Biochemist: The target is isoform 2 of the co-chaperone p23-2 from rosids, possibly just one domain of it: MSRNPEVLWAQRSDKVYLTVALPDAKDISVKCEPQGLFSFSALGAQGERFEFSLELYGKIMTEYRKNVGLRNIIFSIQKEERSWWTRLLKSEEKPAPYIKVDWNKWCDEDEEVNCKS

The starting binder is an antibody Fv: VH: EVQLVQSGAEVKKPGSSVKVSCKASGGSFSEFIISWVRQAPGQGLEWMGAILPILGKTNYAQKFQGRVTITADESTSTAYMELSSLRSEDTAVYYCARLNTYNPGKYYWGQGTLVTVSS VL: NFMLTQPHSVSESPGKTVTISCTRSSGSISSSMFQWYQQRPGSAPTTVIYEGSKRPSGVPDRFSGSIDSSSNSASLTISGLKTEDEADYYCQSLGGSFIPSVFGGGTKLTVL

Modelled complex:
């Protein structure tokens, strides 16, 4: 039985950051499709299976950056069009509990040039 | 559904301050943004500022910078907007509004609070 | 820092169609960040369009919204105009992740 890792999100005009809180992840597999599908799976440190699939608000490029750290994995996903999204997901319903705002990366549109990346 | 209930109408002298409260009824503040918008008689809507209570982070419209203070008390689920150095031009209905960080286009408005500034 | 400009007033006869414009002064207009509100005297505003073109539950389908990138403007269109549509209408644009907000000056719709 698979589990959902905690996922933190933030955005910029041109990209979305997803931080997956999964230490020592193995066998990381990502599917990133232009219509906004982002799917993730990996094994945790004890071999337990973690996965999630998100339908993002807007279209994305299939190229992404991945930075694997000790405690988490940071994805930088390019938006197809430069624009600010009103929310992470296409769905207007409250996101699942494992999806949370990344307040450390949170940035107002008017202050984008000064925001921490 | 959470409703916003604001404090009652106030009459103030020029030079004084007013503090309007906005209480979330039937729920809590959790990860909501509380925005303040005013409307002078016969005029349009004017955004004053907002607070994100979970972080205590505020953002103020430049016009009100230095005169407005927005605070929140999570234990009572109440936000406050205080406007100082009142002038007759500050006579307006003051609204609080709640929005979710994951769907911020849908404001949920309080009933409004009339503040009258007159000598 | 940008402004939203609306006509001060518009009028039209019952049954006809009216369009209220809202022009953004600088920066590109985005449908995802754009709302329209209706306000009757003595009442708080209510949402009639959000995210550029979406209607909340309970708003008649004769209300529609659109974005025109070439003129950097939004439009609220009300077809089949009824006397109950007489109200003030405001456009609004939201800022990015932490939400500063800009309202248009408002448009008084008169149904004659």

Where does it sit?

Structural biologist: Every structure and binding outcome here is computed, not measured. Numbering is sequential along each chain, with H: and L: marking the antibody's heavy and light chains and no prefix for the target.

The site is mostly loops. H:L52, H:I54 and H:L55 gather on W103, and H:Y102 lies against K94 and P95. The light chain covers W84 to R87, E92, and a stretch running from W106 into the acidic D108 and E109.

Biochemist: What does H:G105Y do in CDR-H3?

Structural biologist: The glycine only grazes T86. The mutant is inferior by the score, so the start remains the working design. Tyrosine merely brushes T86, R87 and E92. H:N103 gains a hydrogen bond to the E92 backbone, but L:E51 loses T86 and L:S97 loses its packing on W106. The ring probably disturbs its neighbours without finding a seat.

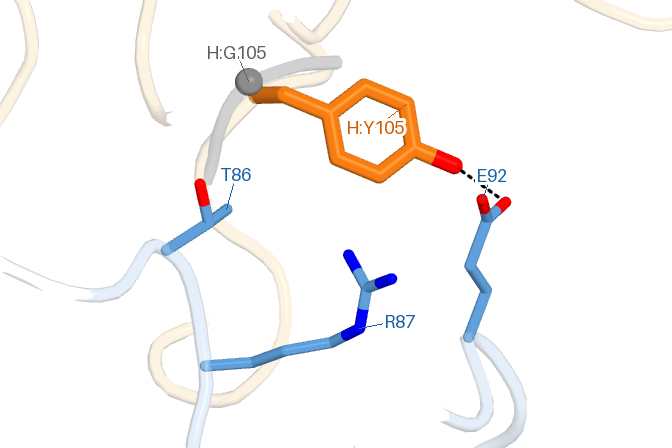
H:G105Y beside T86, R87 and E92, with the old residue gray, the new one orange and the target's residues blue. Here and below, any dashes link polar atoms that lie close in one sampled model; the text follows the consensus of the predictions, so the two can differ.

Biochemist: And H:E31D, in CDR-H1?

Structural biologist: This glutamate has no consistent partner. The predicted effect is neutral, and the swap is not kept. Aspartate forms a salt bridge with K94 and H:Y102 picks up E93, while L:S97 loses a hydrogen bond to the C107 backbone. The changes may cancel.

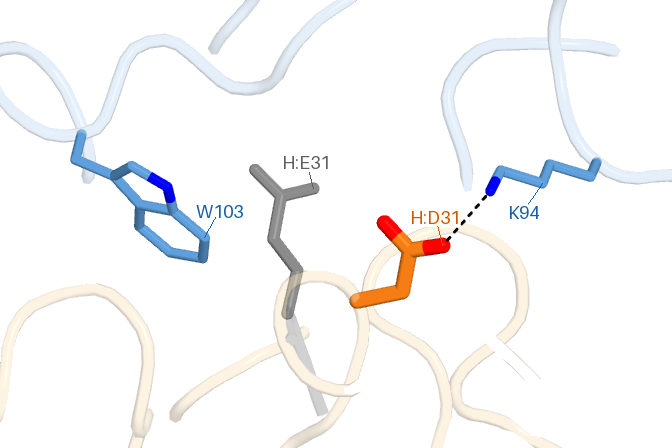
H:E31D with K94 and W103.

Biochemist: What about L:S97F in CDR-L3?

Structural biologist: Serine rests against W106, bonds to it through its own backbone, and hydrogen-bonds to the C107 backbone. This mutant is superior by the score and becomes the working design. Phenylalanine contacts both W103 and W106, with a backbone hydrogen bond to D108. Neighbouring L:F98 also reaches both tryptophans, and L:R24 pairs with D110. Covering those aromatic surfaces likely outweighs the contacts CDR-L1 gives up at Y57 and W84.

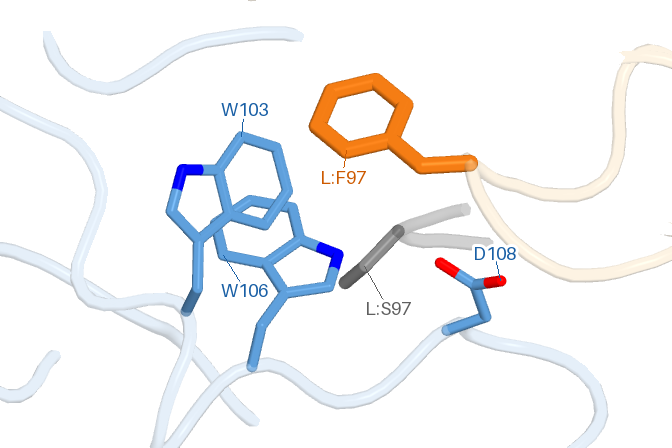
L:S97F with W103, W106 and D108, the old binder superimposed on the new pose.

Biochemist: How does the framework swap L:Y50K fare?

Structural biologist: Tyrosine lies against E92 and hydrogen-bonds to it. The predicted effect is negative, so tyrosine stays. Lysine does make a salt bridge with E92, but a flexible charge that is costly to take out of water may be a poor substitute for a ring offering both packing and a hydrogen bond.

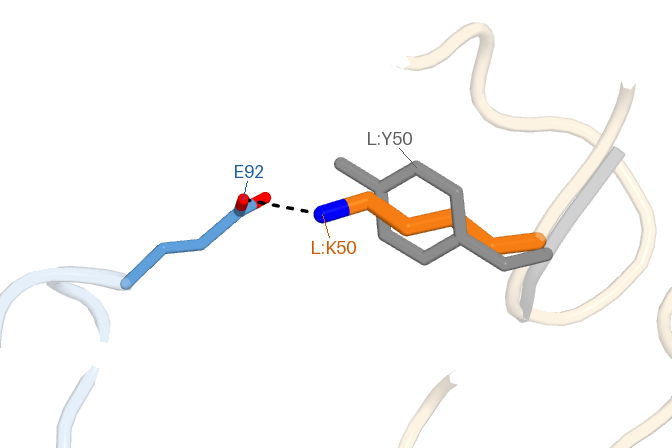
L:Y50K with E92.

Biochemist: What happens with L:G95R in CDR-L3?

Structural biologist: Glycine skims D108, E109 and D110. The two designs are about level by the score, and glycine is retained. Arginine lies along E109 and D110 and forms salt bridges with both, but L:R24 loses its bridge to D110. One arginine may largely be taking over from another.

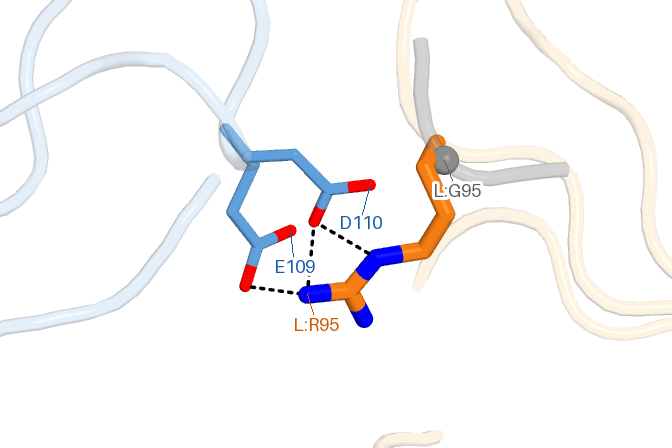
L:G95R with E109 and D110.

Biochemist: And H:Y102T in CDR-H3?

Structural biologist: The tyrosine ring rests on K94 and P95. The predicted effect is strongly negative, and the working design stands. The mutant cannot be placed with confidence, so its contacts are unknown. Threonine is presumably too small to cover the lysine's hydrocarbon stem and the proline ring.

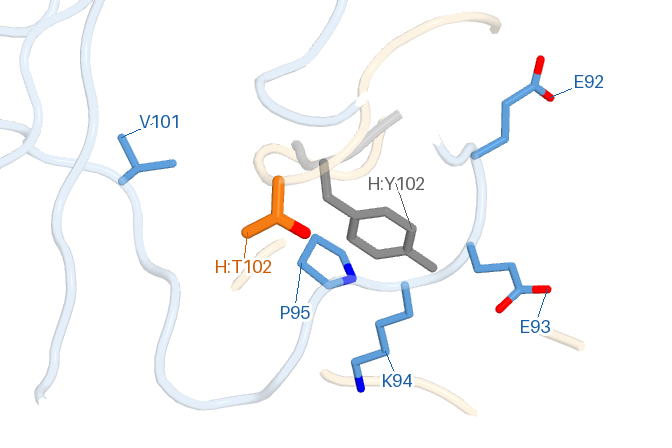
H:Y102T with E92, E93, K94, P95 and V101.

Biochemist: What does L:Y50R give?

Structural biologist: It replaces the same tyrosine that packs and hydrogen-bonds at E92. By the score it is far inferior, and it is dropped. Arginine pairs with E92 but also comes close to the positive R87. The pose shifts, L:F97 and L:I99 lose their backbone hydrogen bonds to D108, and L:R24 loses D110. Repulsion may compound the loss of the ring.

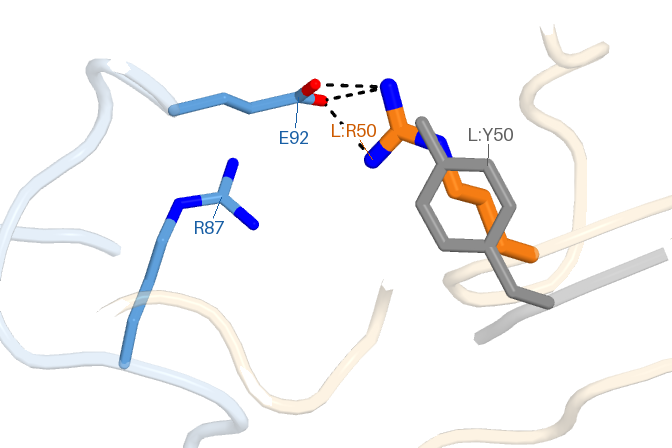
L:Y50R with R87 and E92.

Biochemist: How about H:Y102G?

Structural biologist: That removes the side chain lying on K94 and P95. This mutant is far inferior by the score and is set aside. As with threonine, no reliable pose emerges, which suggests that a large side chain here helps anchor the antibody. Glycine may also loosen the loop.

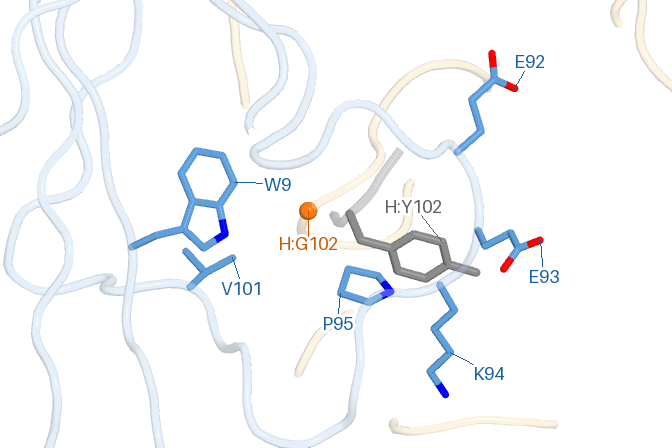
H:Y102G with W9, E92, E93, K94, P95 and V101.

Biochemist: What comes of L:G96K in CDR-L3?

Structural biologist: In the working design this glycine just brushes D108. The predicted effect is negative, so it stays glycine. Despite the acids nearby, lysine makes only the same glancing contact, and L:F98 comes off W103. Perhaps glycine permits a loop shape that positions the aromatic residues.

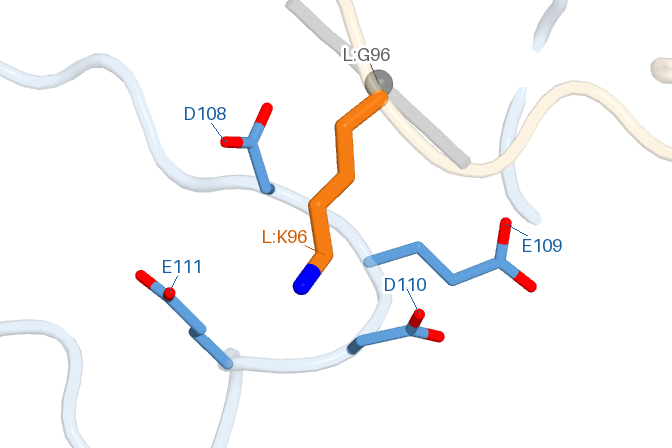
L:G96K with D108, E109, D110 and E111.

Biochemist: And H:T101P in CDR-H3?

Structural biologist: Threonine sits against W103. The swap has a large negative predicted effect and is not carried forward. Proline finds no lasting contact. H:Y102 moves from K94 onto K100 and V101, and the salt bridge that H:E31 makes with K94 in the working design disappears, as does that of L:R24 with D110. Proline's restricted backbone probably redirects the loop.

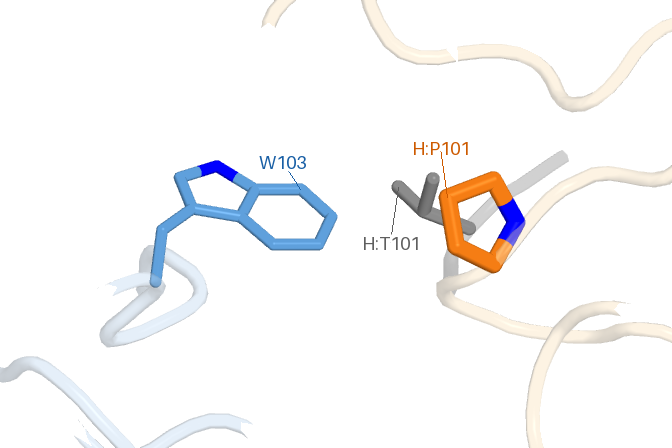
H:T101P with W103.

Biochemist: What about H:Y102W?

Structural biologist: Again the starting point is tyrosine on K94 and P95. The predicted effect is positive, and the swap joins L:S97F in the working design. Tryptophan has the same partners, so the contacts alone do not explain the gain. Its broader ring may cover them more fully, which would fit the results for threonine and glycine.

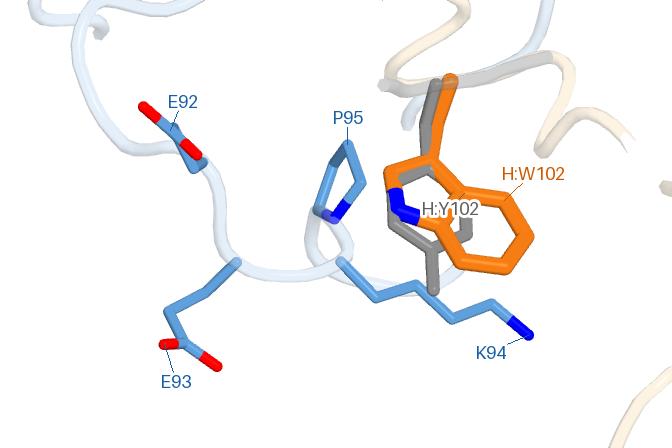
H:Y102W with E92, E93, K94 and P95.

Biochemist: How does L:M33P do in CDR-L1?

Structural biologist: Methionine now has only a light touch on T86. The mutant is inferior by the score, so methionine remains. Proline touches T86 just as lightly, but L:R24 loses D110, L:S30 loses a hydrogen bond to E109, and L:F98 loses W103. The cost seems indirect, perhaps through an altered loop backbone.

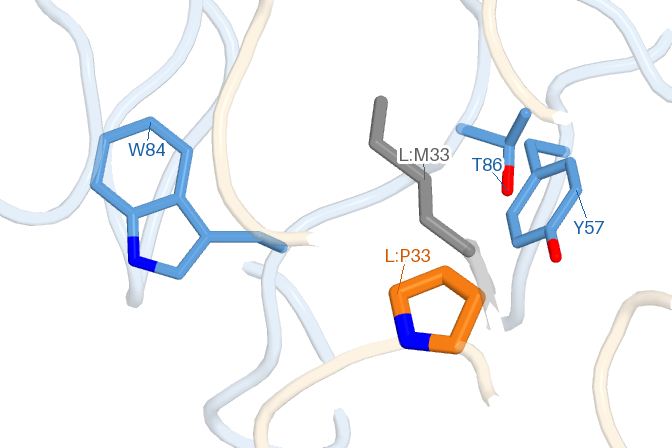
L:M33P with Y57, W84 and T86, the old binder superimposed on the new pose.

Biochemist: What does H:E31D do in this background?

Structural biologist: Here glutamate already forms a salt bridge with K94. The score is essentially unchanged, and glutamate is kept. Aspartate makes the same bridge, so either length of acidic side chain appears to serve.

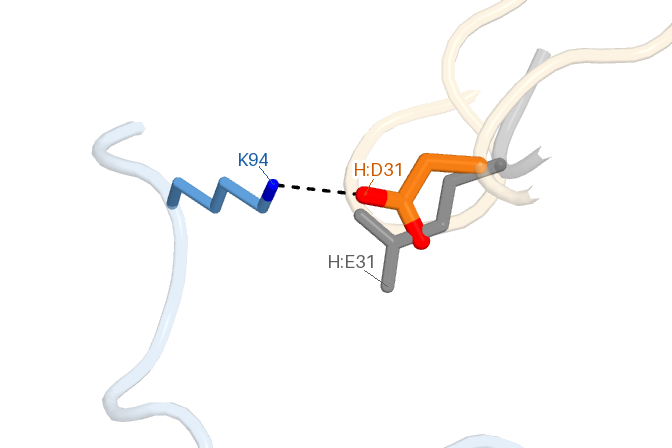
H:E31D with K94.

Biochemist: And H:E31P?

Structural biologist: It replaces that same partner of K94. The predicted effect is strongly negative, leaving the working design as it is. Proline scarcely reaches K94, and the light chain loses polar links from L:R24 to D110, L:S30 to E109 and L:I99 to D108. Removing the charge while constraining the backbone may change how the whole Fv sits, though this swap cannot separate the two causes.

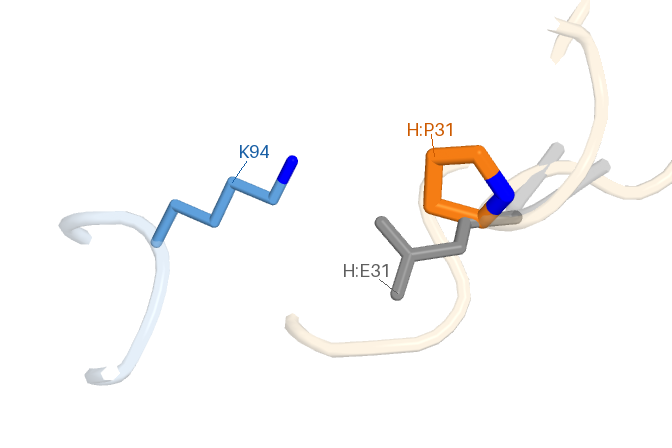
H:E31P with K94.

Biochemist: What happens with L:F98H in CDR-L3?

Structural biologist: Phenylalanine contacts W103, W106 and D108, and its backbone hydrogen-bonds to D108. By the score the mutant is inferior, and it is not adopted. Histidine keeps W106 and D108 and adds E111, but neither it nor L:F97 holds W103. The links from L:R24 and L:S30 to the acidic stretch also go. A smaller, more polar ring probably suits the tryptophan patch less well.

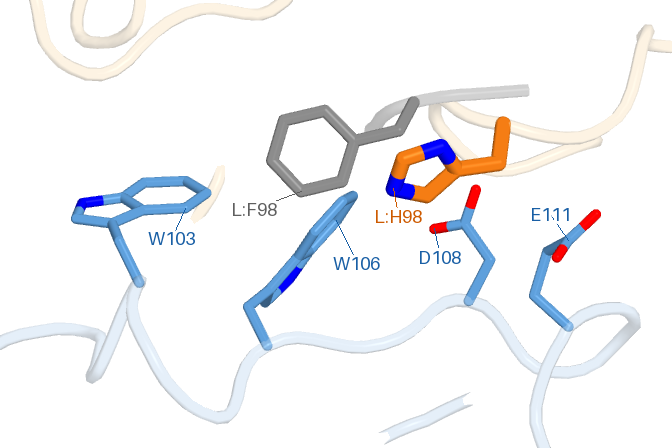
L:F98H with W103, W106, D108 and E111.

Biochemist: What about L:G96K with H:W102 in place?

Structural biologist: Glycine still only grazes D108. Once more the predicted effect is negative, and glycine stays. Lysine has no stable partner, L:F97 loses both tryptophans, and L:F98 loses W103. That supports the idea that this position matters for loop shape.

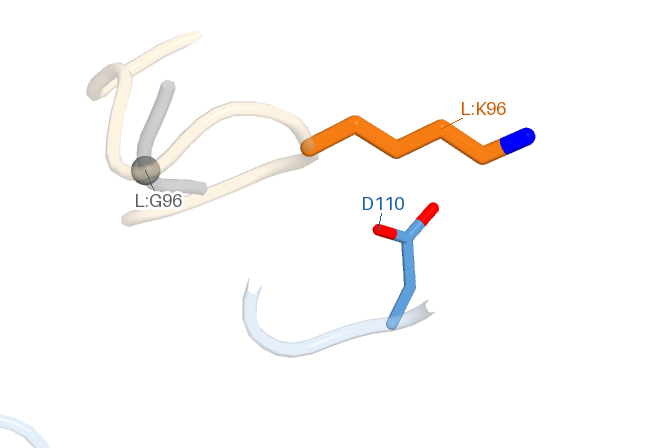
L:G96K with D110, the old binder superimposed on the new pose.

Biochemist: And L:F98W?

Structural biologist: The phenylalanine spans W103, W106 and D108. This mutant is inferior by the score and is left behind. Tryptophan keeps the packing and backbone hydrogen bond at D108 but engages neither target tryptophan, and L:R24 and L:S30 lose their acidic partners. Taken with histidine, this suggests the spot needs phenylalanine's size as well as its nonpolar face.

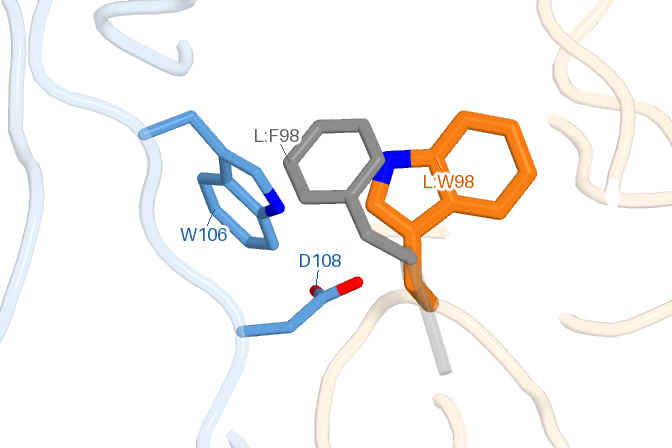
L:F98W with W106 and D108, the old binder superimposed on the new pose.

Biochemist: Which design comes out best overall?

Structural biologist: The one carrying L:S97F and H:Y102W: VH: EVQLVQSGAEVKKPGSSVKVSCKASGGSFSEFIISWVRQAPGQGLEWMGAILPILGKTNYAQKFQGRVTITADESTSTAYMELSSLRSEDTAVYYCARLNTWNPGKYYWGQGTLVTVSS VL: NFMLTQPHSVSESPGKTVTISCTRSSGSISSSMFQWYQQRPGSAPTTVIYEGSKRPSGVPDRFSGSIDSSSNSASLTISGLKTEDEADYYCQSLGGFFIPSVFGGGTKLTVL

It is far superior to the start by the score, and its interface is predicted with moderate confidence.

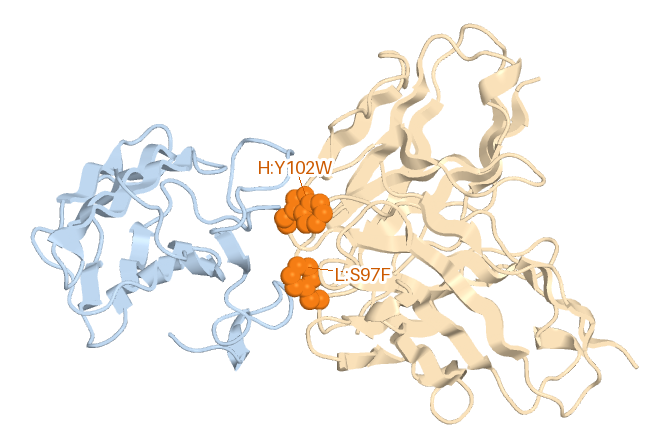
The whole final complex, with the target pale blue, the binder pale orange and the side chains that differ from the start as orange spheres.

Biochemist: So what does this target want from a binder?

Structural biologist: The predictions favor well-fitted aromatic rings at two patches. K94 and P95 take a large ring at H:102, with tryptophan ahead of tyrosine. W103 and W106 take phenylalanines at L:97 and L:98, while H:L52, H:I54, H:L55 and H:T101 also surround W103. Around these, they favor tyrosine at L:50 against E92, either acid at H:31 facing K94, and glycine at L:96, in a loop whose backbone hydrogen-bonds to D108.

They disfavor small residues at H:102, histidine or tryptophan at L:98, tyrosine at H:105, and proline at H:31, H:101 or L:33. Nor do they reward adding positive charge simply because acids are near: it makes little difference at L:95 and weakens predicted binding at L:50 and L:96.